Mutations in a nanobody designed against cytochrome c6

The target is cytochrome c6 from Methylotuvimicrobium.

Target sequence: MSKSLKIALFSALSLTAVGVAQANDVFNKNCVACHAGGKNVMNPDKTLSSESLEKNGVNSLDAIKKLVSEGKSPMPGFASTLSKEEIESVSAYVLEQAKKGW

Starting nanobody, numbered sequentially rather than by an antibody scheme: QVQLQESGGGLVQAGGSLRLSCAASGRSISDLNMGWFRKAPGKEREFVAAILPPNGRIYYADSVKGRFAFSRDNAKNTVYLQMNSLKPEDTAVYYCVAWITVRAGENVLEIELYWGQGTQVTVSS

Computed backbone of the complex, before any changes:
């Protein structure tokens, strides 16, 4: 086993450790005005941080999909304006961003 | 860079009406998300109403929906909150708020908030 194999594995792991927030078109068009950076302008105590999602019982894909679909005033429901696939995409994005810290 | 000045508060009897105004300077209201929050004694600040510029969609808290109407006048760079059928529970300091989304880094977005000084609304029974 050569020394270069250990260096290559370390270098590859370093490259994969660069986490960046992915752009999400559904989020940017429908959510970002209130939720940029995982915040909540209309209800500042209920953010999209992992801690807040867990505290409020919305820390799963299914829970977030339900919330996005039905809404919770003042947040509108999106079932009539977004497809099921778009709702799943943005819900997964929110969970992913929460894990990364936004 | 954005300054907000509220006016129109005062004392009114239950069932009455008031119209709050918020004049903005430093930036056009057509480029701002705009809203109203209120703070009652012993309570946390709560959302009242907002308008978001892309489609002009207006949002209301459940407690005021159907009684309050948010509007804007771009020529005067001013937003309004028409408050009808006022109840004692509407007694609060009402704050105008504006906000924008700003890029804070590569793929990092933040919200920048601007608050007015507040205007007192008192609803007597």
């Amino acid at each position: 086993m050569s020394k270069s194999l250990k260096i290559a594995l370390f270098s590859a792991l370093s490259l994969t450790a660069v986490g960046v927030a992915q752009a999400n078109d559904v989020f940017n068009k429908n959510c970002v005005a209130c939720h940029a950076g995982g915040k909540n302008v209309m209800n500042p105590d209920k953010t999209l941080s992992s801690e807040s999602l867990e505290k409020n019982g919305v820390n799963s894909l299914d829970a977030i999909k339900k919330l996005v679909s039905e809404g919770k005033s003042p947040m509108p429901g999106f079932a009539s304006t977004l497809s099921k696939e778009e709702i799943e995409s943005v819900s997964a994005y929110v969970l992913e961003q929460a894990k990364k810290g936004w | 860079q954005v300054q907000l000045q509220e006016s129109g508060g005062g004392l009114v009897q239950a069932g009455g009406s008031l119209r709050l105004s918020c004049a903005a300077s430093g930036r056009s209201i057509s480029d701002l998300n705009m809203g109203w929050f209120r703070k009652a004694p012993g309570k946390e600040r709560e959302f009242v109403a907002a308008i978001l510029p892309p489609n002009g969609r207006i949002y209301y808290a459940d407690s005021v929906k159907g009684r309050f109407a948010f509007s804007r006048d771009n020529a005067k760079n001013t937003v309004y909150l028409q408050m009808n059928s006022l109840k004692p529970e509407d007694t609060a300091v009402y704050y105008c708020v504006a906000w924008i989304t700003v890029r804070a880094g590569e793929n990092v977005l933040e919200i920048e908030l601007y608050w007015g000084q507040g205007t007192q609304v008192t609803v007597s029974s």

All structures and binding outcomes below are computed predictions, and none has been measured.

(1) Predicted binding deteriorates sharply after L52Y+Y59W+E110D. In the parent, here the starting nanobody, CDR2 residue L52 rests against target A33, and Y59 against target M42 and P76. E110 in CDR3 only grazes target A36. The design yields no reliable pose, so its new contacts are unknown. The larger CDR2 rings may crowd the interface.

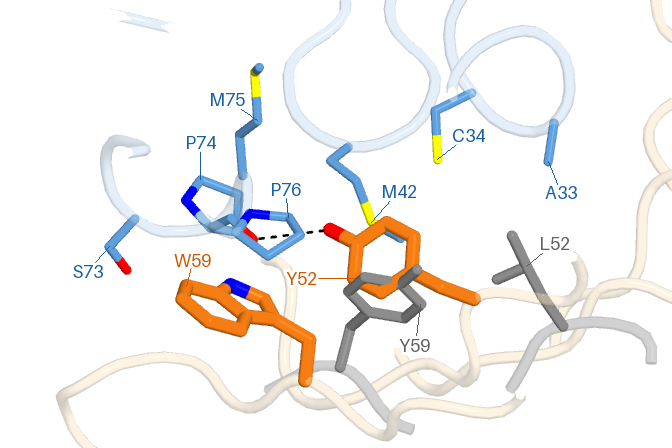
Y59W and L52Y near target A33, M42 and P76, with old side chains gray, new ones orange and target residues blue. Each close-up shows one of several predicted models, with close polar atoms joined by dashes; only those that persist from model to model count as bonds in the text.

(2) L52F+T101E+L109I is predicted to reduce affinity greatly, and the model cannot place the binder with confidence. Parent L109 in CDR3 forms a backbone-to-backbone hydrogen bond with target G37, while T101 lies at the edge of target V32, A33 and A36. A charge beside these nonpolar residues could be costly, as could a ring at binder position 52.

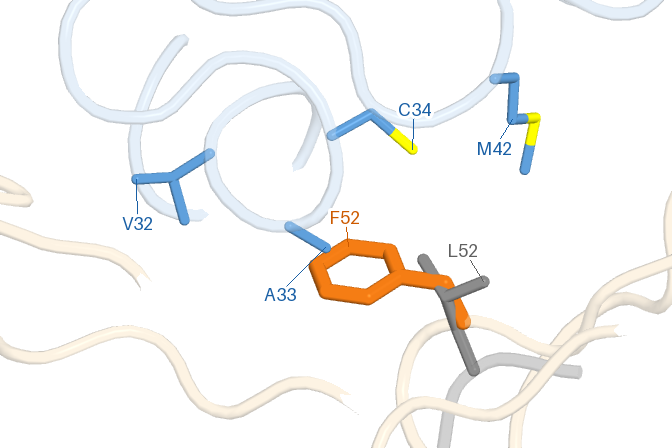
L52F near target V32, A33 and M42, with the variant overlaid on the parent's pose.

(3) N33D+N107D+L113I strongly disfavors binding in the model and gives no dependable complex. Binder N33 in CDR1 only brushes target A33. In CDR3, N107 is similarly marginal at target V20 and A21, as is L113 at V41. Such light contacts do not explain so large a loss.

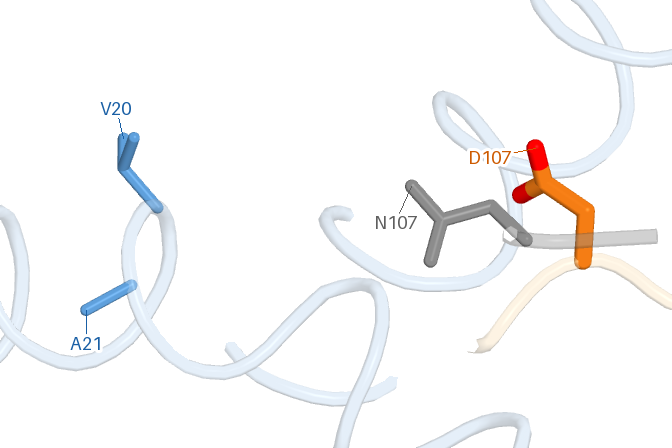
N107D near target V20 and A21.

(4) In this model, N33S+L109D+I111E appears to leave the binder far worse at binding, with an uncertain pose. Parent I111 in CDR3 packs against target C34, A36 and V41. Glutamate would bring a charge to this largely nonpolar patch, a plausible penalty, although it cannot be separated from the other mutations.

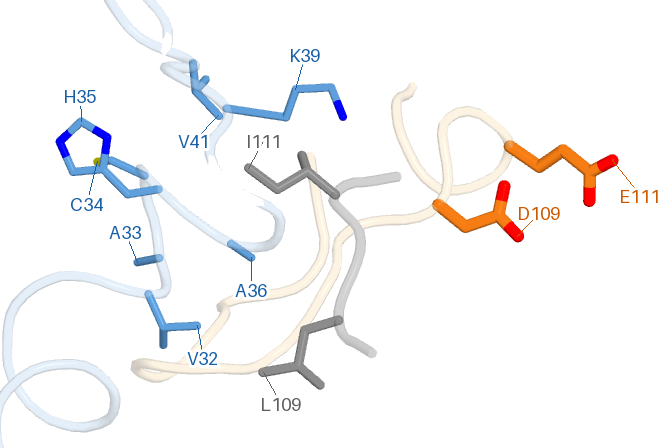
I111E and L109D near target V32, C34, A36 and V41, with the variant superposed on the parent's pose.

(5) Computed binding falls steeply after L52F+I111V, and no trustworthy pose emerges. Valine shortens the side chain that meets target C34, A36 and V41, while phenylalanine enlarges the one that meets A33. Both remain hydrophobic, which suggests that shape matters as well as polarity.

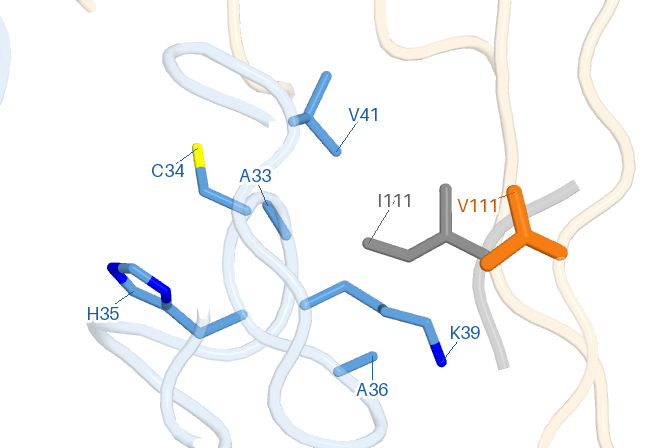
I111V near target C34, A36 and V41, with the variant laid over the parent's pose.

(6) W99F+T101S+L109G is a strongly affinity-reducing change in the prediction, leaving the binding mode unresolved. Parent W99 in CDR3 hydrogen-bonds to the backbone of target A33 and packs against V41. Phenylalanine lacks the indole NH that can donate this bond, and glycine at binder position 109 may also loosen the loop.

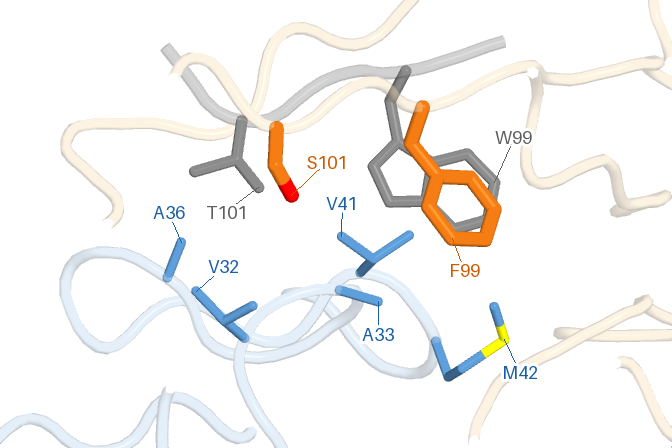
W99F and T101S near target V32, A33, A36 and V41.

(7) W99F+N107Y+L109S heavily disfavors modelled binding and likewise gives no credible pose. The binder again loses its side-chain donor to target A33. Serine could in principle keep the backbone bond from binder position 109 to target G37, but it offers little nonpolar surface.

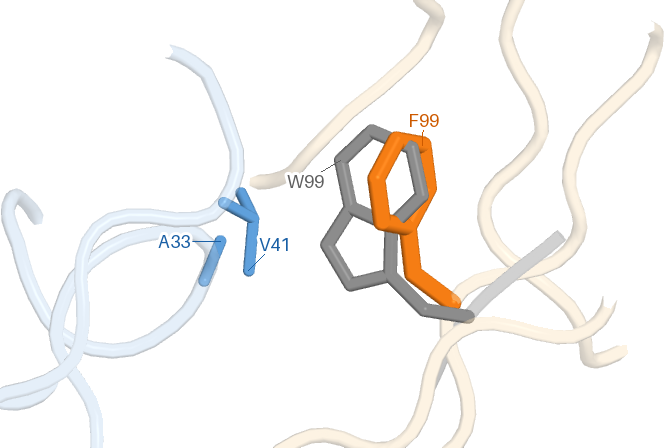
W99F near target A33 and V41.

(8) W99F+I111F appears to leave the binder much worse at binding in the model, with no settled pose. Both parent residues contact target V41, so the design alters that packing from two sides. W99F is common to designs 6 to 8 and is a likely liability, which leaves the effect of F111 itself open.

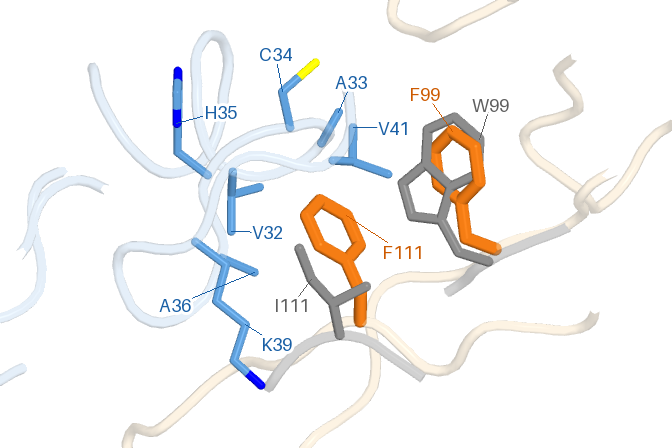
I111F and W99F near target A33, C34, A36 and V41.

(9) Predicted binding improves after T101V+L109W. Valine replaces the threonine hydroxyl with a methyl group and turns a glancing contact into packing against target V32 and A33. W109 keeps the backbone bond to target G37 and also packs on V32, while binder N107 gains contact with target A23. Better burial of this nonpolar stretch of helix probably explains the gain, though neither mutation is tested alone. This design becomes the parent.

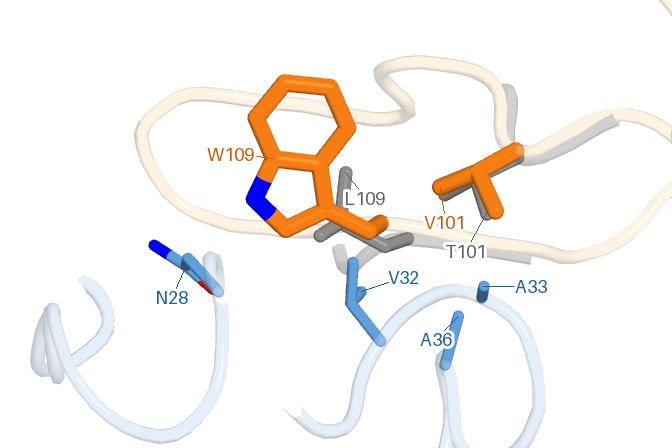
L109W and T101V near target N28, V32, A33 and A36.

(10) P54F+I58A+I111L is predicted to enhance affinity. P54 in CDR2 has no stable target contact, whereas F54 lies against K29, N30 and A33 of the target helix. L111 retains the contacts that I111 makes in this parent, with target A36 and V41, and adds K39. Binder position 58 makes no lasting contact before or after, and V101 loses its contact with target A33. The added packing at 54 and 111 presumably outweighs that loss, and all three mutations are carried forward.

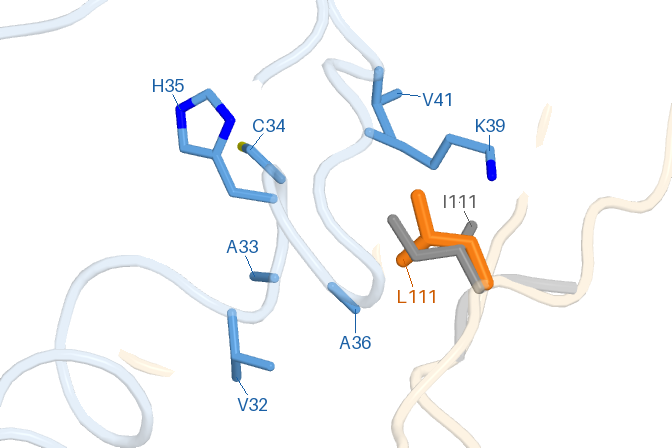
I111L near target A36, K39 and V41.

(11) A50W+L52D+L111W strongly disfavors binding in the prediction. In CDR2, W50 turns a faint contact with target M42 into packing and hydrogen-bonds to the backbone of P74. D52 gives up the contact that L52 makes with M42 in this parent. W111 keeps target A36, K39 and V41, adds C34 and N40, and bonds to the A33 backbone.

The pose shifts, however. Binder F37 and W99 gain target M42, but Y59 loses it, and F54 leaves target N30 and A33. The bulky tryptophans may make their contacts at the expense of the existing fit, and aspartate is a poor substitute for leucine beside a methionine. The parent is retained.

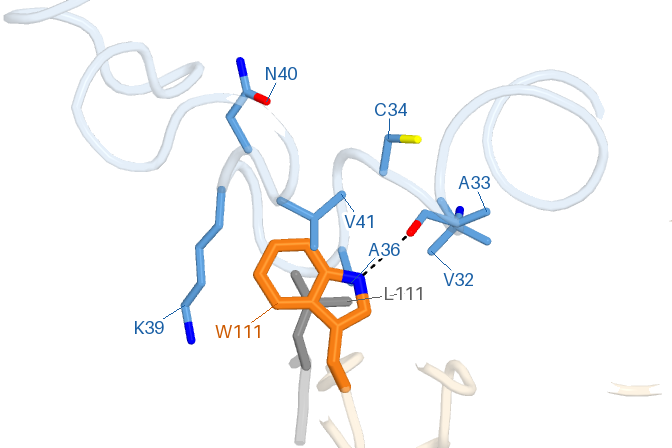
L111W near target A33, C34, A36, K39, N40 and V41.

(12) In this model, G56N+L111F+L113F appears to leave the binder better at binding. F111 keeps the leucine's contacts with target A36, K39 and V41 and extends to A33, C34 and H35. F113 packs against target V41, where L113 has no persistent contact. Position 56 in CDR2 has none as either glycine or asparagine. The flat rings plausibly cover the end of the helix and the following loop more fully than leucines do.

F111 also appears in design 8, but here it has W99 alongside it and a different parent. This design is the new parent.

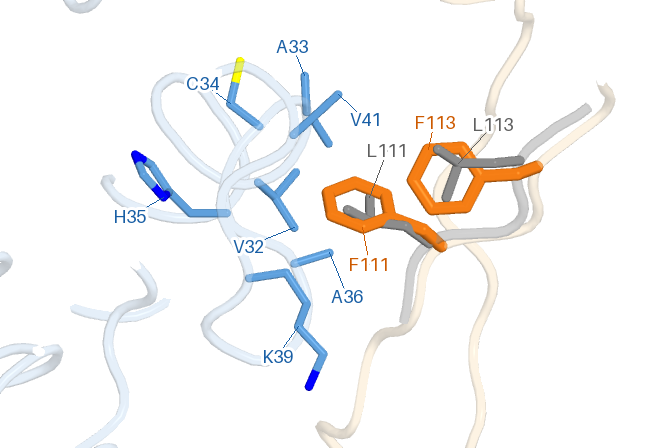
L111F and L113F near target A33, C34, H35, A36, K39 and V41.

(13) Modelled binding deteriorates greatly after N33H+F113M. H33 packs against target A33, which the asparagine only brushes, and M113 still reaches V41. Elsewhere, binder framework residue F37 loses target V41, and F54 loses target N30. The mutations may disturb neighboring packing, although these modest changes do not fully account for the size of the drop.

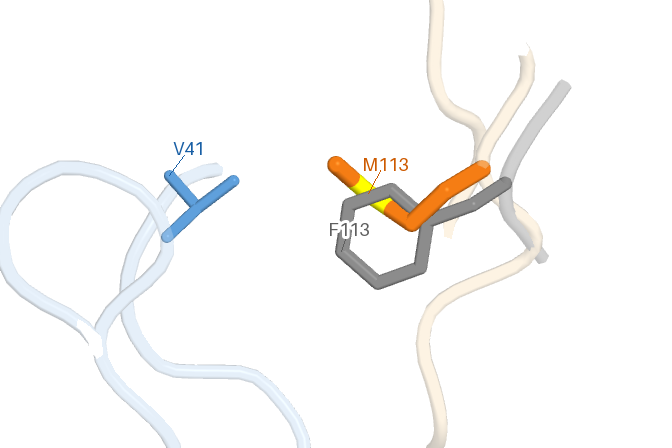
F113M near target V41.

(14) N33I+F113L is expected to reduce affinity severely, and the complex is not reliably placed. Leucine removes the ring that packs on target V41, but L113 is tolerated in earlier parents and seems insufficient as an explanation. Binder N33 may therefore matter more than its slight contact with target A33 implies, perhaps by supporting nearby loops.

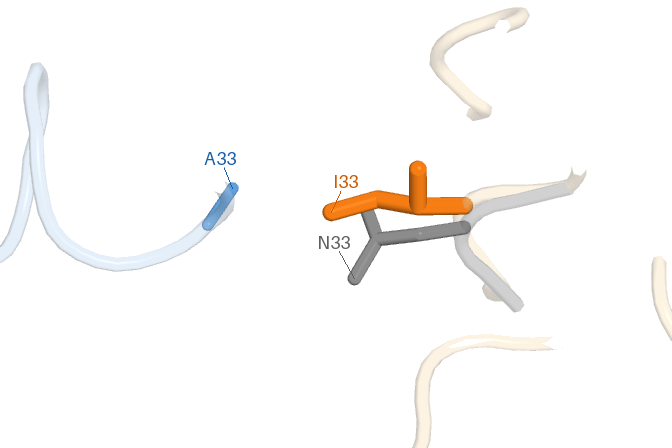
N33I near target A33, with the variant overlaid on the parent's pose.

(15) N33D+Y59E+F111L strongly disfavors computed binding. D33 remains marginal at target A33. E59 touches target P74 in place of the tyrosine's M42 and P76, and L111 keeps only A36 from the broad patch under F111. Binder L52 and F54 gain target P76, and P53 gains A33, but F54 loses K29 and N30, and V101 loses A36. Removing both rings apparently rearranges CDR2 against the target and weakens CDR3 packing.

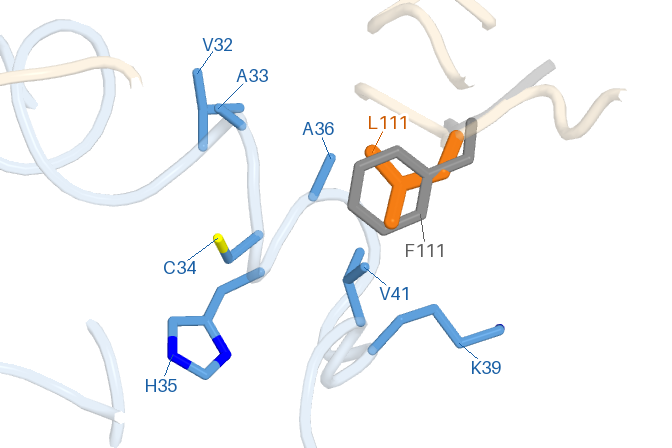
F111L near target A33, C34, H35, A36, K39 and V41.

(16) F54L+Y59R+W99L appears to leave the binder far worse at binding in the model, without a convincing pose. It removes the rings that meet the target at K29, N30 and A33 (F54), at M42 and P76 (Y59), and at A33 and V41 (W99). Leucine cannot replace the tryptophan's hydrogen bond, and arginine brings a charge to nonpolar partners. The individual costs are unresolved.

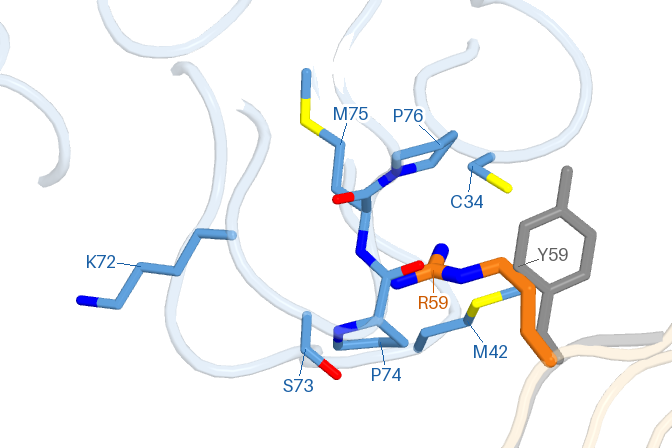
Y59R near target M42, P74 and P76, with the variant superposed on the parent's pose.

Design 12 is the best overall. It has a confidently modelled interface and is predicted to bind far better than the starting nanobody, from which it differs by P54F+G56N+I58A+T101V+L109W+I111F+L113F.

Final sequence: QVQLQESGGGLVQAGGSLRLSCAASGRSISDLNMGWFRKAPGKEREFVAAILPFNNRAYYADSVKGRFAFSRDNAKNTVYLQMNSLKPEDTAVYYCVAWIVVRAGENVWEFEFYWGQGTQVTVSS

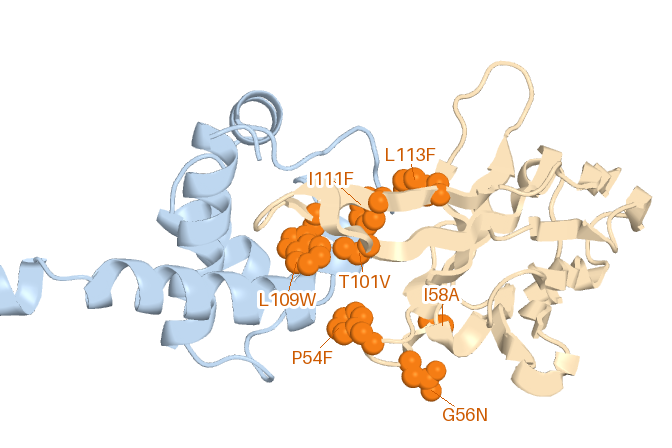
The final complex, with the target pale blue, the binder pale orange and side chains that differ from the start shown as orange spheres.

The predictions favor broad, largely aromatic packing on the target helix from K29 to H35 and the loop from A36 to M42. On the binder, this means phenylalanine at 54 against the helix, valine at 101 and tryptophan at 109 around target V32, and phenylalanines at 111 and 113 meeting target V41, with F111 also covering the helix end. W99 and the backbone of residue 109 supply hydrogen bonds to the target backbone at A33 and G37. Binder N56 and A58 accompany the gains without evident contact roles.

The favored design also keeps binder F37 on target V41, F47 and Y59 on M42, F47 on P74, and R57 and Y59 on P76. Framework D62 and K65 hydrogen-bond to target S73. Binder E44 remains close to the like-charged target D45, a possible repulsion that is untested.

The predictions disfavor every design that replaces binder N33, L52, Y59 or W99, although none of these mutations is tested alone. They also argue against charges facing the nonpolar patches, small or polar residues at 109, and added bulk that shifts the pose and pulls F54 away from the target helix.